Student: The binder covers a mostly helical, leucine-rich surface of HspR, with a loop at one end and charged side chains toward the other. HspR represses the DnaK operon in Actinomycetes.

The target sequence is: MTSHHLPVRVARADLTATAVAAGIHPDTLRKFVELGLVTAHVDTSGRLWFARTVPARVHTIVRLHSDLAVNYAGIALVLDLLARIEQLEQHRTIRLEGDTPWT

The starting minibinder, 77 residues long, is: SSYRELLESPELKDNPEMLIDIAREARREGKSREETIEILAEAVEKMFDDPEDKKYAKEYARVIFELVDRILKLLEQ

Predicted starting complex, target first:
């Protein structure tokens, strides 16, 4: 079974599946949403849905918290700066054109 | 504006992008890498309210410096 046969909704997972994939308790993941560290989509029944990139983001959050022994507000600052870097690197890659013959 | 003026701004607490400007101004004023990290530590400390969090400001500033330095290099290309 390949993903080209599945609807786009397969690209998202619920709270429990995301927490398992991230290696954390669902209550911790809810806290990350409440703190703005992770973005979730809320459906009309109040259920949380997460992009498949969220487990990797959670891993970064937990590692930074463990390594730096600091509150999650400081981690939010680091993540904002990382997002700025990613944005600028995407712009630079588009402008450079030369390393990938086709984009 | 000088890095000191930015550091003393009441807006710093709500505008983490000012860390980029602080580092750029410190570099313009001839501050070394370690001096800039100390300046960023002061900024980070002011951004936190909880004294428990302030004690880690220097460790944060080392990480923040690497991120800000990368951002400045990207902006200046």
């Amino acid at each position: 079974m390949t993903s080209h046969h599945l609807p786009v909704r397969v690209a998202r997972a619920d709270l429990t599946a995301t927490a398992v994939a991230a290696g954390i308790h669902p209550d911790t993941l809810r806290k990350f949403v409440e703190l703005g560290l992770v973005t979730a989509h809320v459906d009309t029944s109040g259920r949380l849905w997460f992009a498949r990139t969220v487990p990797a983001r959670v891993h970064t959050i937990v590692r930074l918290h463990s390594d730096l022994a600091v509150n999650y507000a400081g981690i939010a600052l680091v993540l904002d700066l990382l997002a700025r870097i990613e944005q600028l690197e995407q712009h630079r890659t588009i402008r450079l054109e030369g390393d990938t013959p086709w984009t | 504006s000088s890095y000191r003026e930015l550091l003393e701004s009441p807006e710093l607490k709500d505008n983490p992008e000012m860390l980029i400007d602080i580092a750029r101004e410190a570099r313009r004023e001839g501050k070394s890498r370690e001096e800039t990290i100390e300046i960023l530590a002061e900024a980070v400390e002011k951004m936190f309210d909880d004294p428990e969090d302030k004690k880690y400001a220097k460790e944060y500033a080392r990480v923040i410096f690497e991120l800000v330095d990368r951002i400045l290099k990207l902006l200046e290309q």

How do they meet?

Tutor: The binder's fourth helix runs from target loop residues A69, V70 and N71 along target L77, L81, I85 and L88. All structures here are modeled, and the binding effects estimated from them have not been tested experimentally. Substitutions are always in the binder, and each design is compared with its parent sequence, the best so far.

Student: Take M18R with L74R. M18 has no steady target contact, while L74 rests against target I85, L88, E89 and R92. Is this a worse binder than the parent sequence?

Tutor: Yes, it is predicted to bind worse, with no reliable placement on the target. Arginine at 74 may suit the greasy patch poorly and repel target R92, though M18R could contribute.

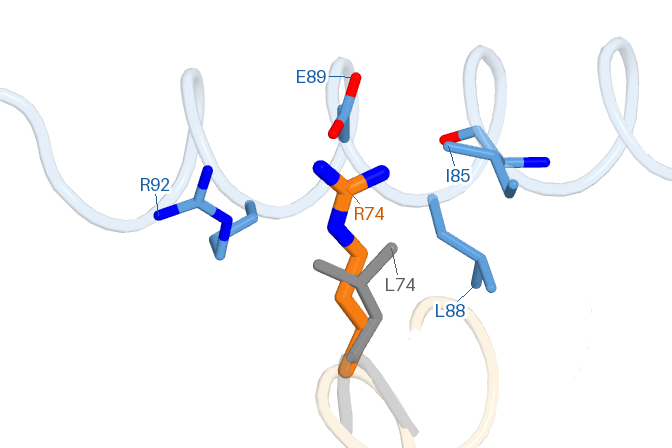
L74R overlaid on the parent's pose near target I85, L88, E89 and R92, with the old side chain gray, the new one orange and target residues blue. Here and below, any dashes link polar atoms that lie close in one sampled model; the text counts only contacts that most of the models share.

Student: L67 touches target V78, L81, L82 and I85, and I71 touches target L81, R84 and I85. Is L67K with I71L an improvement or a regression?

Tutor: A predicted regression, and the binding geometry is uncertain. Burying lysine's charge among four hydrophobic side chains is a plausible cost.

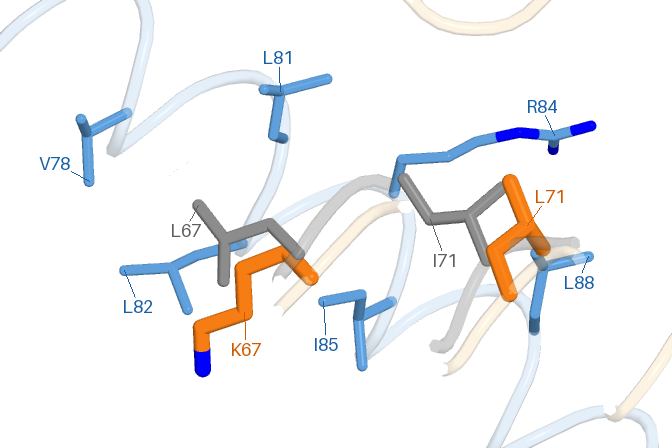
L67K and I71L overlaid on the parent's pose, beside target V78, L81, L82 and I85.

Student: L67M, R70K and I71V change those positions plus R70, which touches target I85 and forms a salt bridge with target E89. Should this design bind worse?

Tutor: Yes, it is expected to bind worse than the parent sequence. No dependable complex emerges to explain why, although even conservative substitutions alter shape and reach.

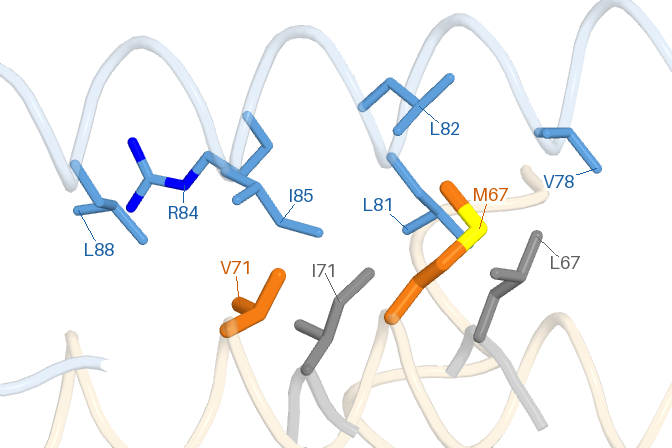
L67M and I71V with target V78, L81, L82 and I85.

Student: D53 hydrogen-bonds to target N71, while V68 and I71 both meet target L81. Do D53L, V68F and I71E disrupt association?

Tutor: Yes, predicted association is weaker, and the new contacts are unresolved. Leucine's side chain cannot keep that hydrogen bond, phenylalanine may crowd target L81, and glutamate brings charge beside it.

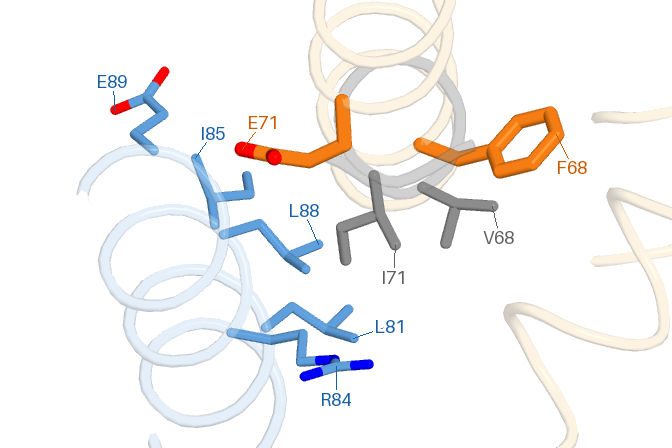
I71E and V68F superimposed on the parent's pose, near target L81, R84 and I85.

Student: M47 lies against target L77, D53 against target N71, and L67 in the patch around target L82. What do M47F, D53E and L67Y do to affinity?

Tutor: They raise predicted affinity, and this becomes the parent sequence. F47 still meets target L77, E53 keeps the hydrogen bond, and Y67 covers target V78, L81, L82 and I85. Larger side chains may fill the same sites better, but unchanged partners leave the cause open.

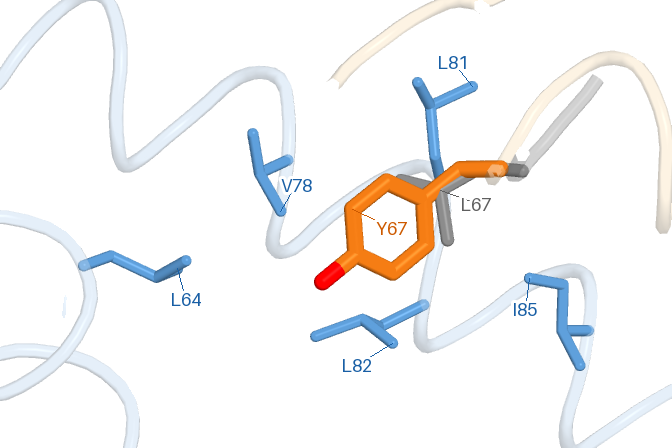
L67Y among target L64, V78, L81, L82 and I85.

Student: Y60 now contacts target V70 and G74, and L74 contacts target I85, L88 and E89. Is the binder worse after Y60G and L74Y?

Tutor: Yes, far worse in the prediction, with no convincing docked arrangement. Glycine leaves no side chain facing the target loop and may loosen the binder helix, while tyrosine may be too bulky at 74.

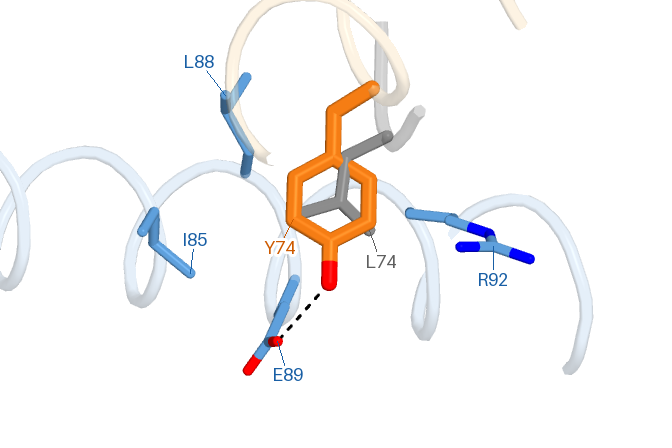
L74Y beside target I85, L88, E89 and R92.

Student: F47 leans on target L77, while Y67 and I71 share target L81 and I85. Are F47G, Y67F and I71M an improvement or a regression?

Tutor: A large computed regression, without a trustworthy pose. Removing the side chain at 47 probably costs packing, but its effect cannot be separated from losing tyrosine's hydroxyl or adding methionine.

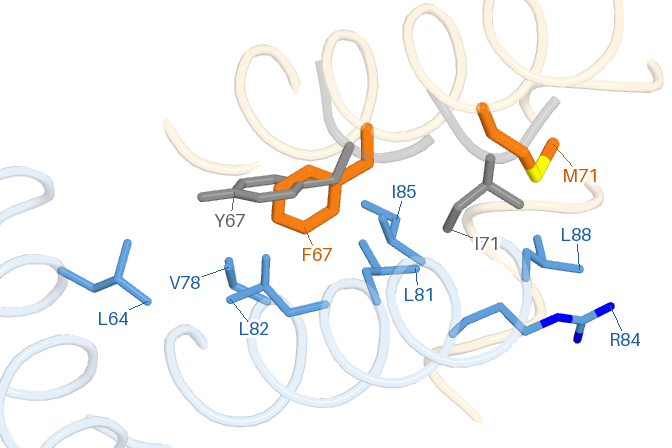
Y67F and I71M overlaid on the parent's pose, with target V78, L81, L82 and I85.

Student: E53 hydrogen-bonds to target N71, and L74 and L75 both touch target L88. In deciding what to keep, should we expect worse binding from E53R, L74K and L75F?

Tutor: Yes, expect far worse than the parent sequence. The placement is uncertain, but arginine may fit the target loop poorly, and lysine, like arginine earlier, puts charge at 74 where leucine offers nonpolar contact.

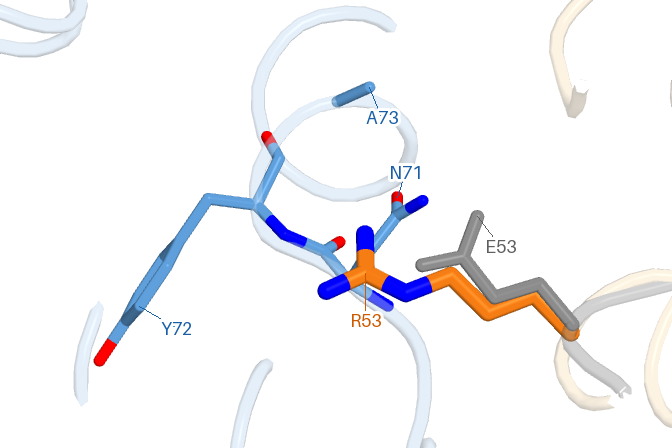
E53R superimposed on the parent's pose, near target N71, Y72 and A73.

Student: P16 touches target L77, Y60 target V70 and G74, and R70 target I85. Do P16I, Y60W and R70H disrupt association?

Tutor: Yes, modeled association weakens. I16 reaches target D80, L81 and R84, W60 spreads over target L68, N71, G74, I75 and V78, and H70 stays on target I85. Binder Y56 gains target A69, but binder I20 loses target L81, and E53 loses its hydrogen bond to target N71. The added bulk may displace useful interactions.

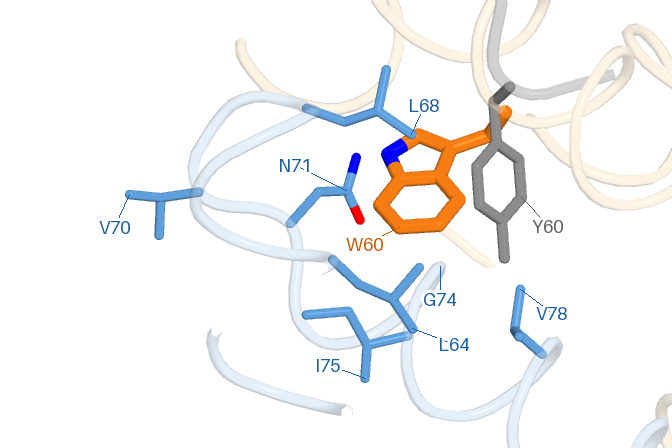
Y60W with target L68, V70, N71, G74, I75 and V78.

Student: I64, Y67 and I71 all press against target L81. What do I64G, Y67W and I71F do to affinity?

Tutor: They sharply lower predicted affinity, leaving no clear binding mode. Glycine may destabilize the helix, and two enlarged side chains a turn apart may crowd each other.

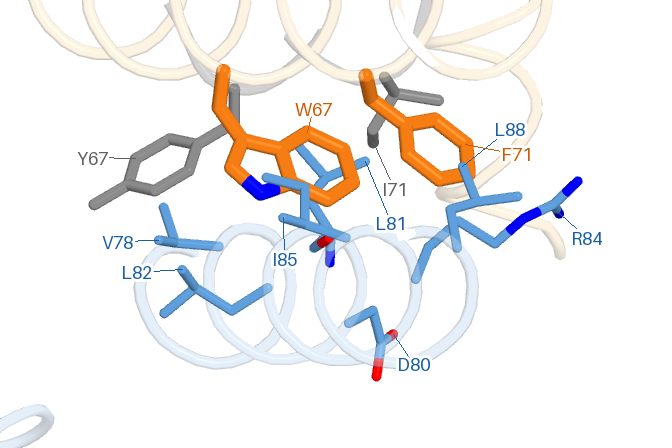
Y67W and I71F overlaid on the parent's pose, against target V78, L81, R84 and I85.

Student: I64 and V68 contact target L81, and L75 contacts target L88. Is the binder worse with I64V, V68T and L75V?

Tutor: Yes, it is predicted to be much worse, and cannot be placed reliably. Shortening two side chains and making another polar probably weakens packing, and valine and threonine are poor helix formers.

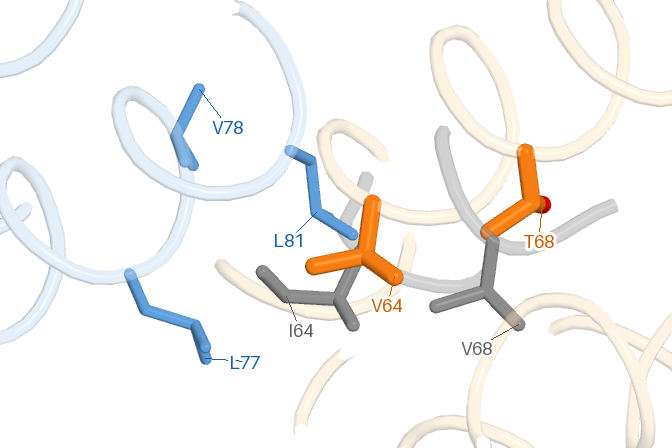
I64V and V68T beside target L77, V78 and L81.

Student: Outside the fourth helix, I20 meets target L81 and F47 meets target L77. Is I20F with F47V an improvement or a regression?

Tutor: A large predicted regression, with the interface unresolved. Phenylalanine may overfill position 20, or valine may fall short of target L77.

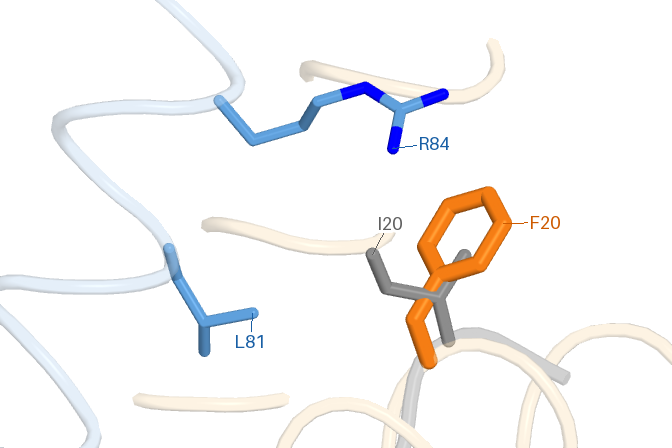
I20F superimposed on the parent's pose, near target L81 and R84.

Student: F47M and Y60N replace the ring on target L77 and the ring on target V70 and G74. Should this design bind worse than the parent sequence?

Tutor: No, it is expected to bind far better, and both substitutions carry forward. M47 retains target L77. N60 touches target V70 and hydrogen-bonds to both the backbone and side chain of target N71, suggesting that a small amide suits this loop, though F47M may share the credit. The gain comes despite losing binder E17's salt bridge to target R84, E53's hydrogen bond to target N71, and I64's contact with target L81.

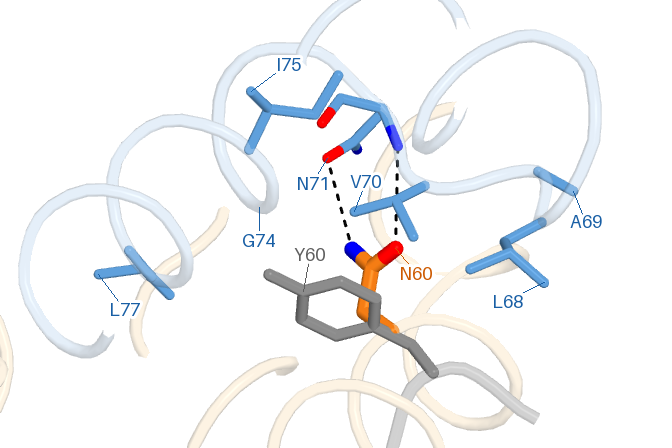
Y60N beside target A69, V70, N71 and G74.

Student: E53 now only grazes target N71, and V63 sits against target L68 and V70. Do E53T and V63L disrupt association?

Tutor: Yes, severely in the prediction, and no credible pose remains. The contacts do not explain so large a loss, though space at 63 may be tight.

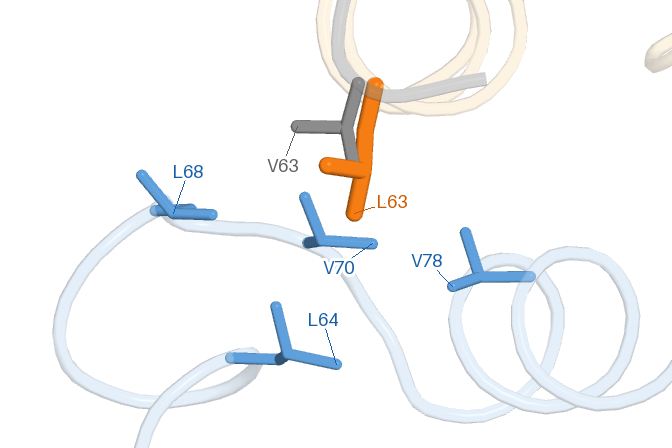
V63L with target L64, L68, V70 and V78.

Student: N60 bonds to target N71, Y67 covers the patch around target L82, and L75 meets target L88. What do N60Y, Y67R and L75E do to affinity?

Tutor: Computed affinity falls steeply, with no settled geometry. The design gives up the amide and puts charges at two hydrophobic contacts, all plausible penalties.

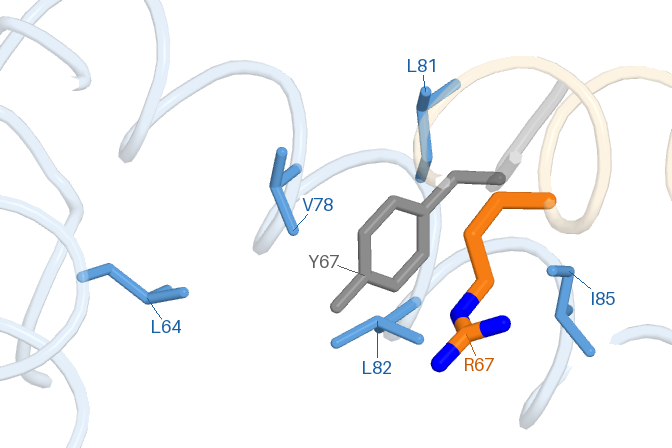
Y67R among target V78, L81, L82 and I85.

Student: N60L and Y67W alter the same contacts with target N71 and the hydrophobic patch. Is this binder worse?

Tutor: Yes, it is predicted to bind far worse, and its contacts are uncertain. Leucine is close to asparagine in size but lacks its hydrogen-bonding group, and tryptophan may be too large for the patch.

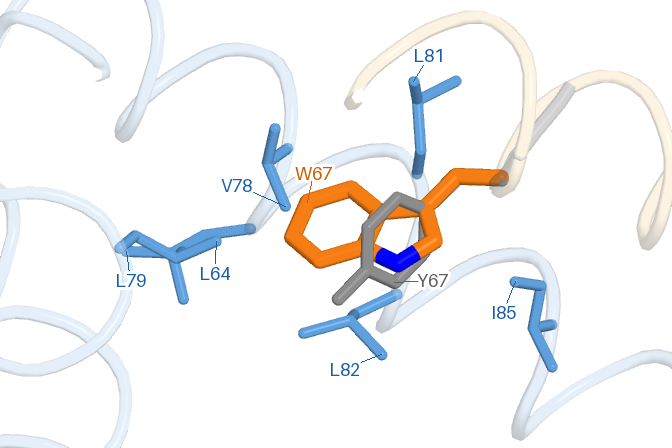
Y67W overlaid on the parent's pose, near target V78, L81, L82 and I85.

Student: F48 rests on target A73, Y56 brushes target N71, and I71 contacts target L81, R84 and I85. Are F48Y, Y56G and I71S an improvement or a regression?

Tutor: A predicted improvement, and all three enter the parent sequence. Y48, in a binder loop, touches target A73 and G74 and hydrogen-bonds to the latter's backbone. G56 skims target N71, and S71 only lightly meets target L81, I85 and L88. Binder E17 regains its salt bridge with target R84, while N60 loses its bond to the target backbone. The added polar contacts may outweigh the losses, but no substitution is isolated.

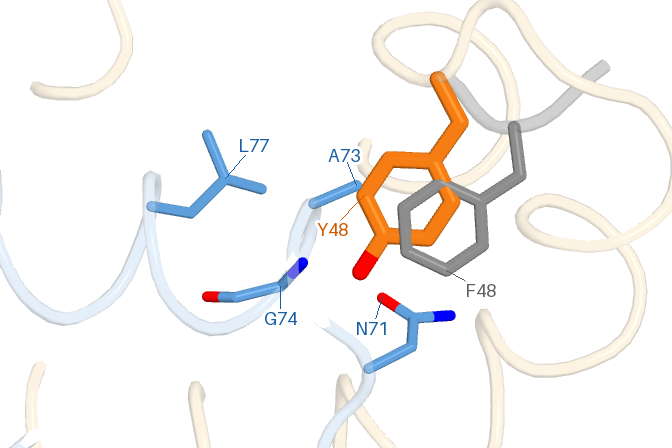
F48Y beside target N71, A73, G74 and L77.

Student: Now M47 contacts target L77, Y48 bonds to target G74, and S71 grazes the target helix. Do M47Y, Y48G and S71T disrupt association?

Tutor: Yes, modeled association is much weaker. Y47 keeps target L77 and T71 remains a glancing contact, but G48 holds nothing steadily. Binder E53 also loses a backbone hydrogen bond with target N71, and N60 leaves target V70. Y48 may therefore help seat this end of the binder.

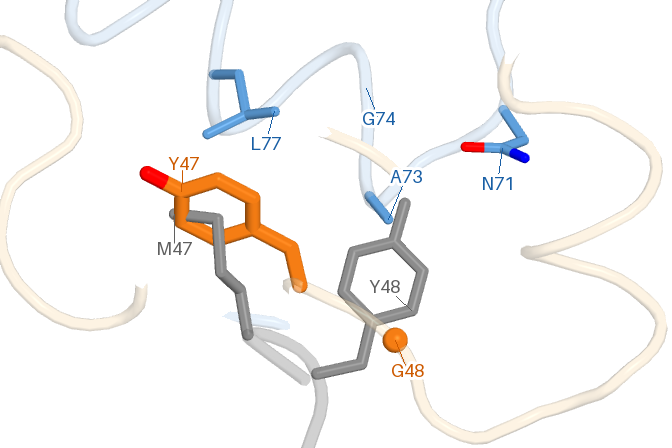
Y48G and M47Y with target N71, A73, G74 and L77.

Student: V63 touches target L68 and V70, I64 target L77, and V68 target L81. What do V63F, I64M and V68F do to affinity?

Tutor: They greatly lower predicted affinity, and no well-defined complex results. Two rings replacing valines probably overcrowd a closely fitted surface.

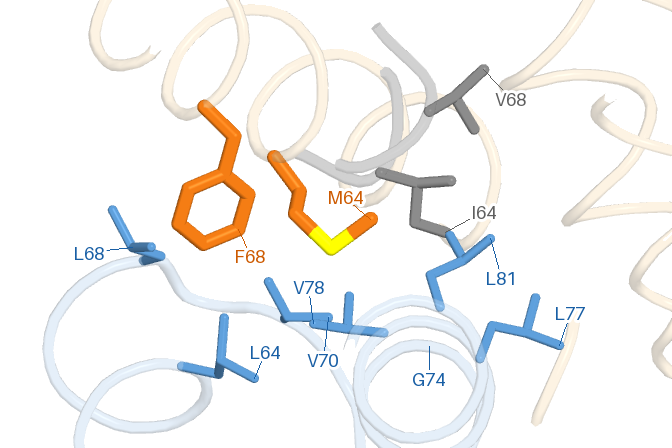
I64M and V68F superimposed on the parent's pose, near target L77, V78 and L81.

Student: Which design comes out best overall?

Tutor: The one carrying F48Y, D53E, Y56G, Y60N, L67Y and I71S. It is predicted to bind far better than the start, with a confidently modeled interface.

Its sequence is: SSYRELLESPELKDNPEMLIDIAREARREGKSREETIEILAEAVEKMYDDPEEKKGAKENARVIFEYVDRSLKLLEQ

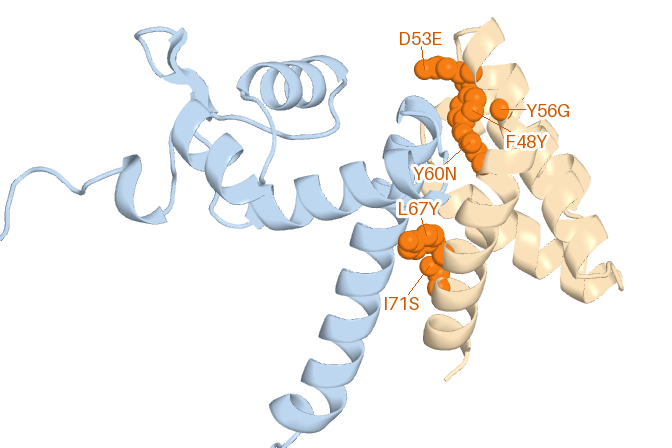
The whole final complex, with the target pale blue, the binder pale orange and side chains that differ from the start as orange spheres.

Student: What does this target want from a binder?

Tutor: The predictions favor a fitted hydrophobic center with polar contacts at its edges. In the center, binder Y67 covers target V78, L81, L82 and I85. Aliphatic side chains surround it: M47 and I64 on target L77, V63 on target L68 and V70, I20 and V68 on target L81, and L74 and L75 on target L88.

Near the target loop, they favor hydrogen bonding, from binder N60 and E53 to target N71 and from Y48 to the backbone of target G74. Toward the other end, binder E17 and R70 pair with target R84 and E89. Binder positions 56 and 71 can be small.

They disfavor charge at binder 67, 74 and 75, extra bulk at 20, 63 and 68, tryptophan at 60 or 67, and glycine at 47, 48, 60 or 64. Because every design combines substitutions, each of these preferences remains an inference.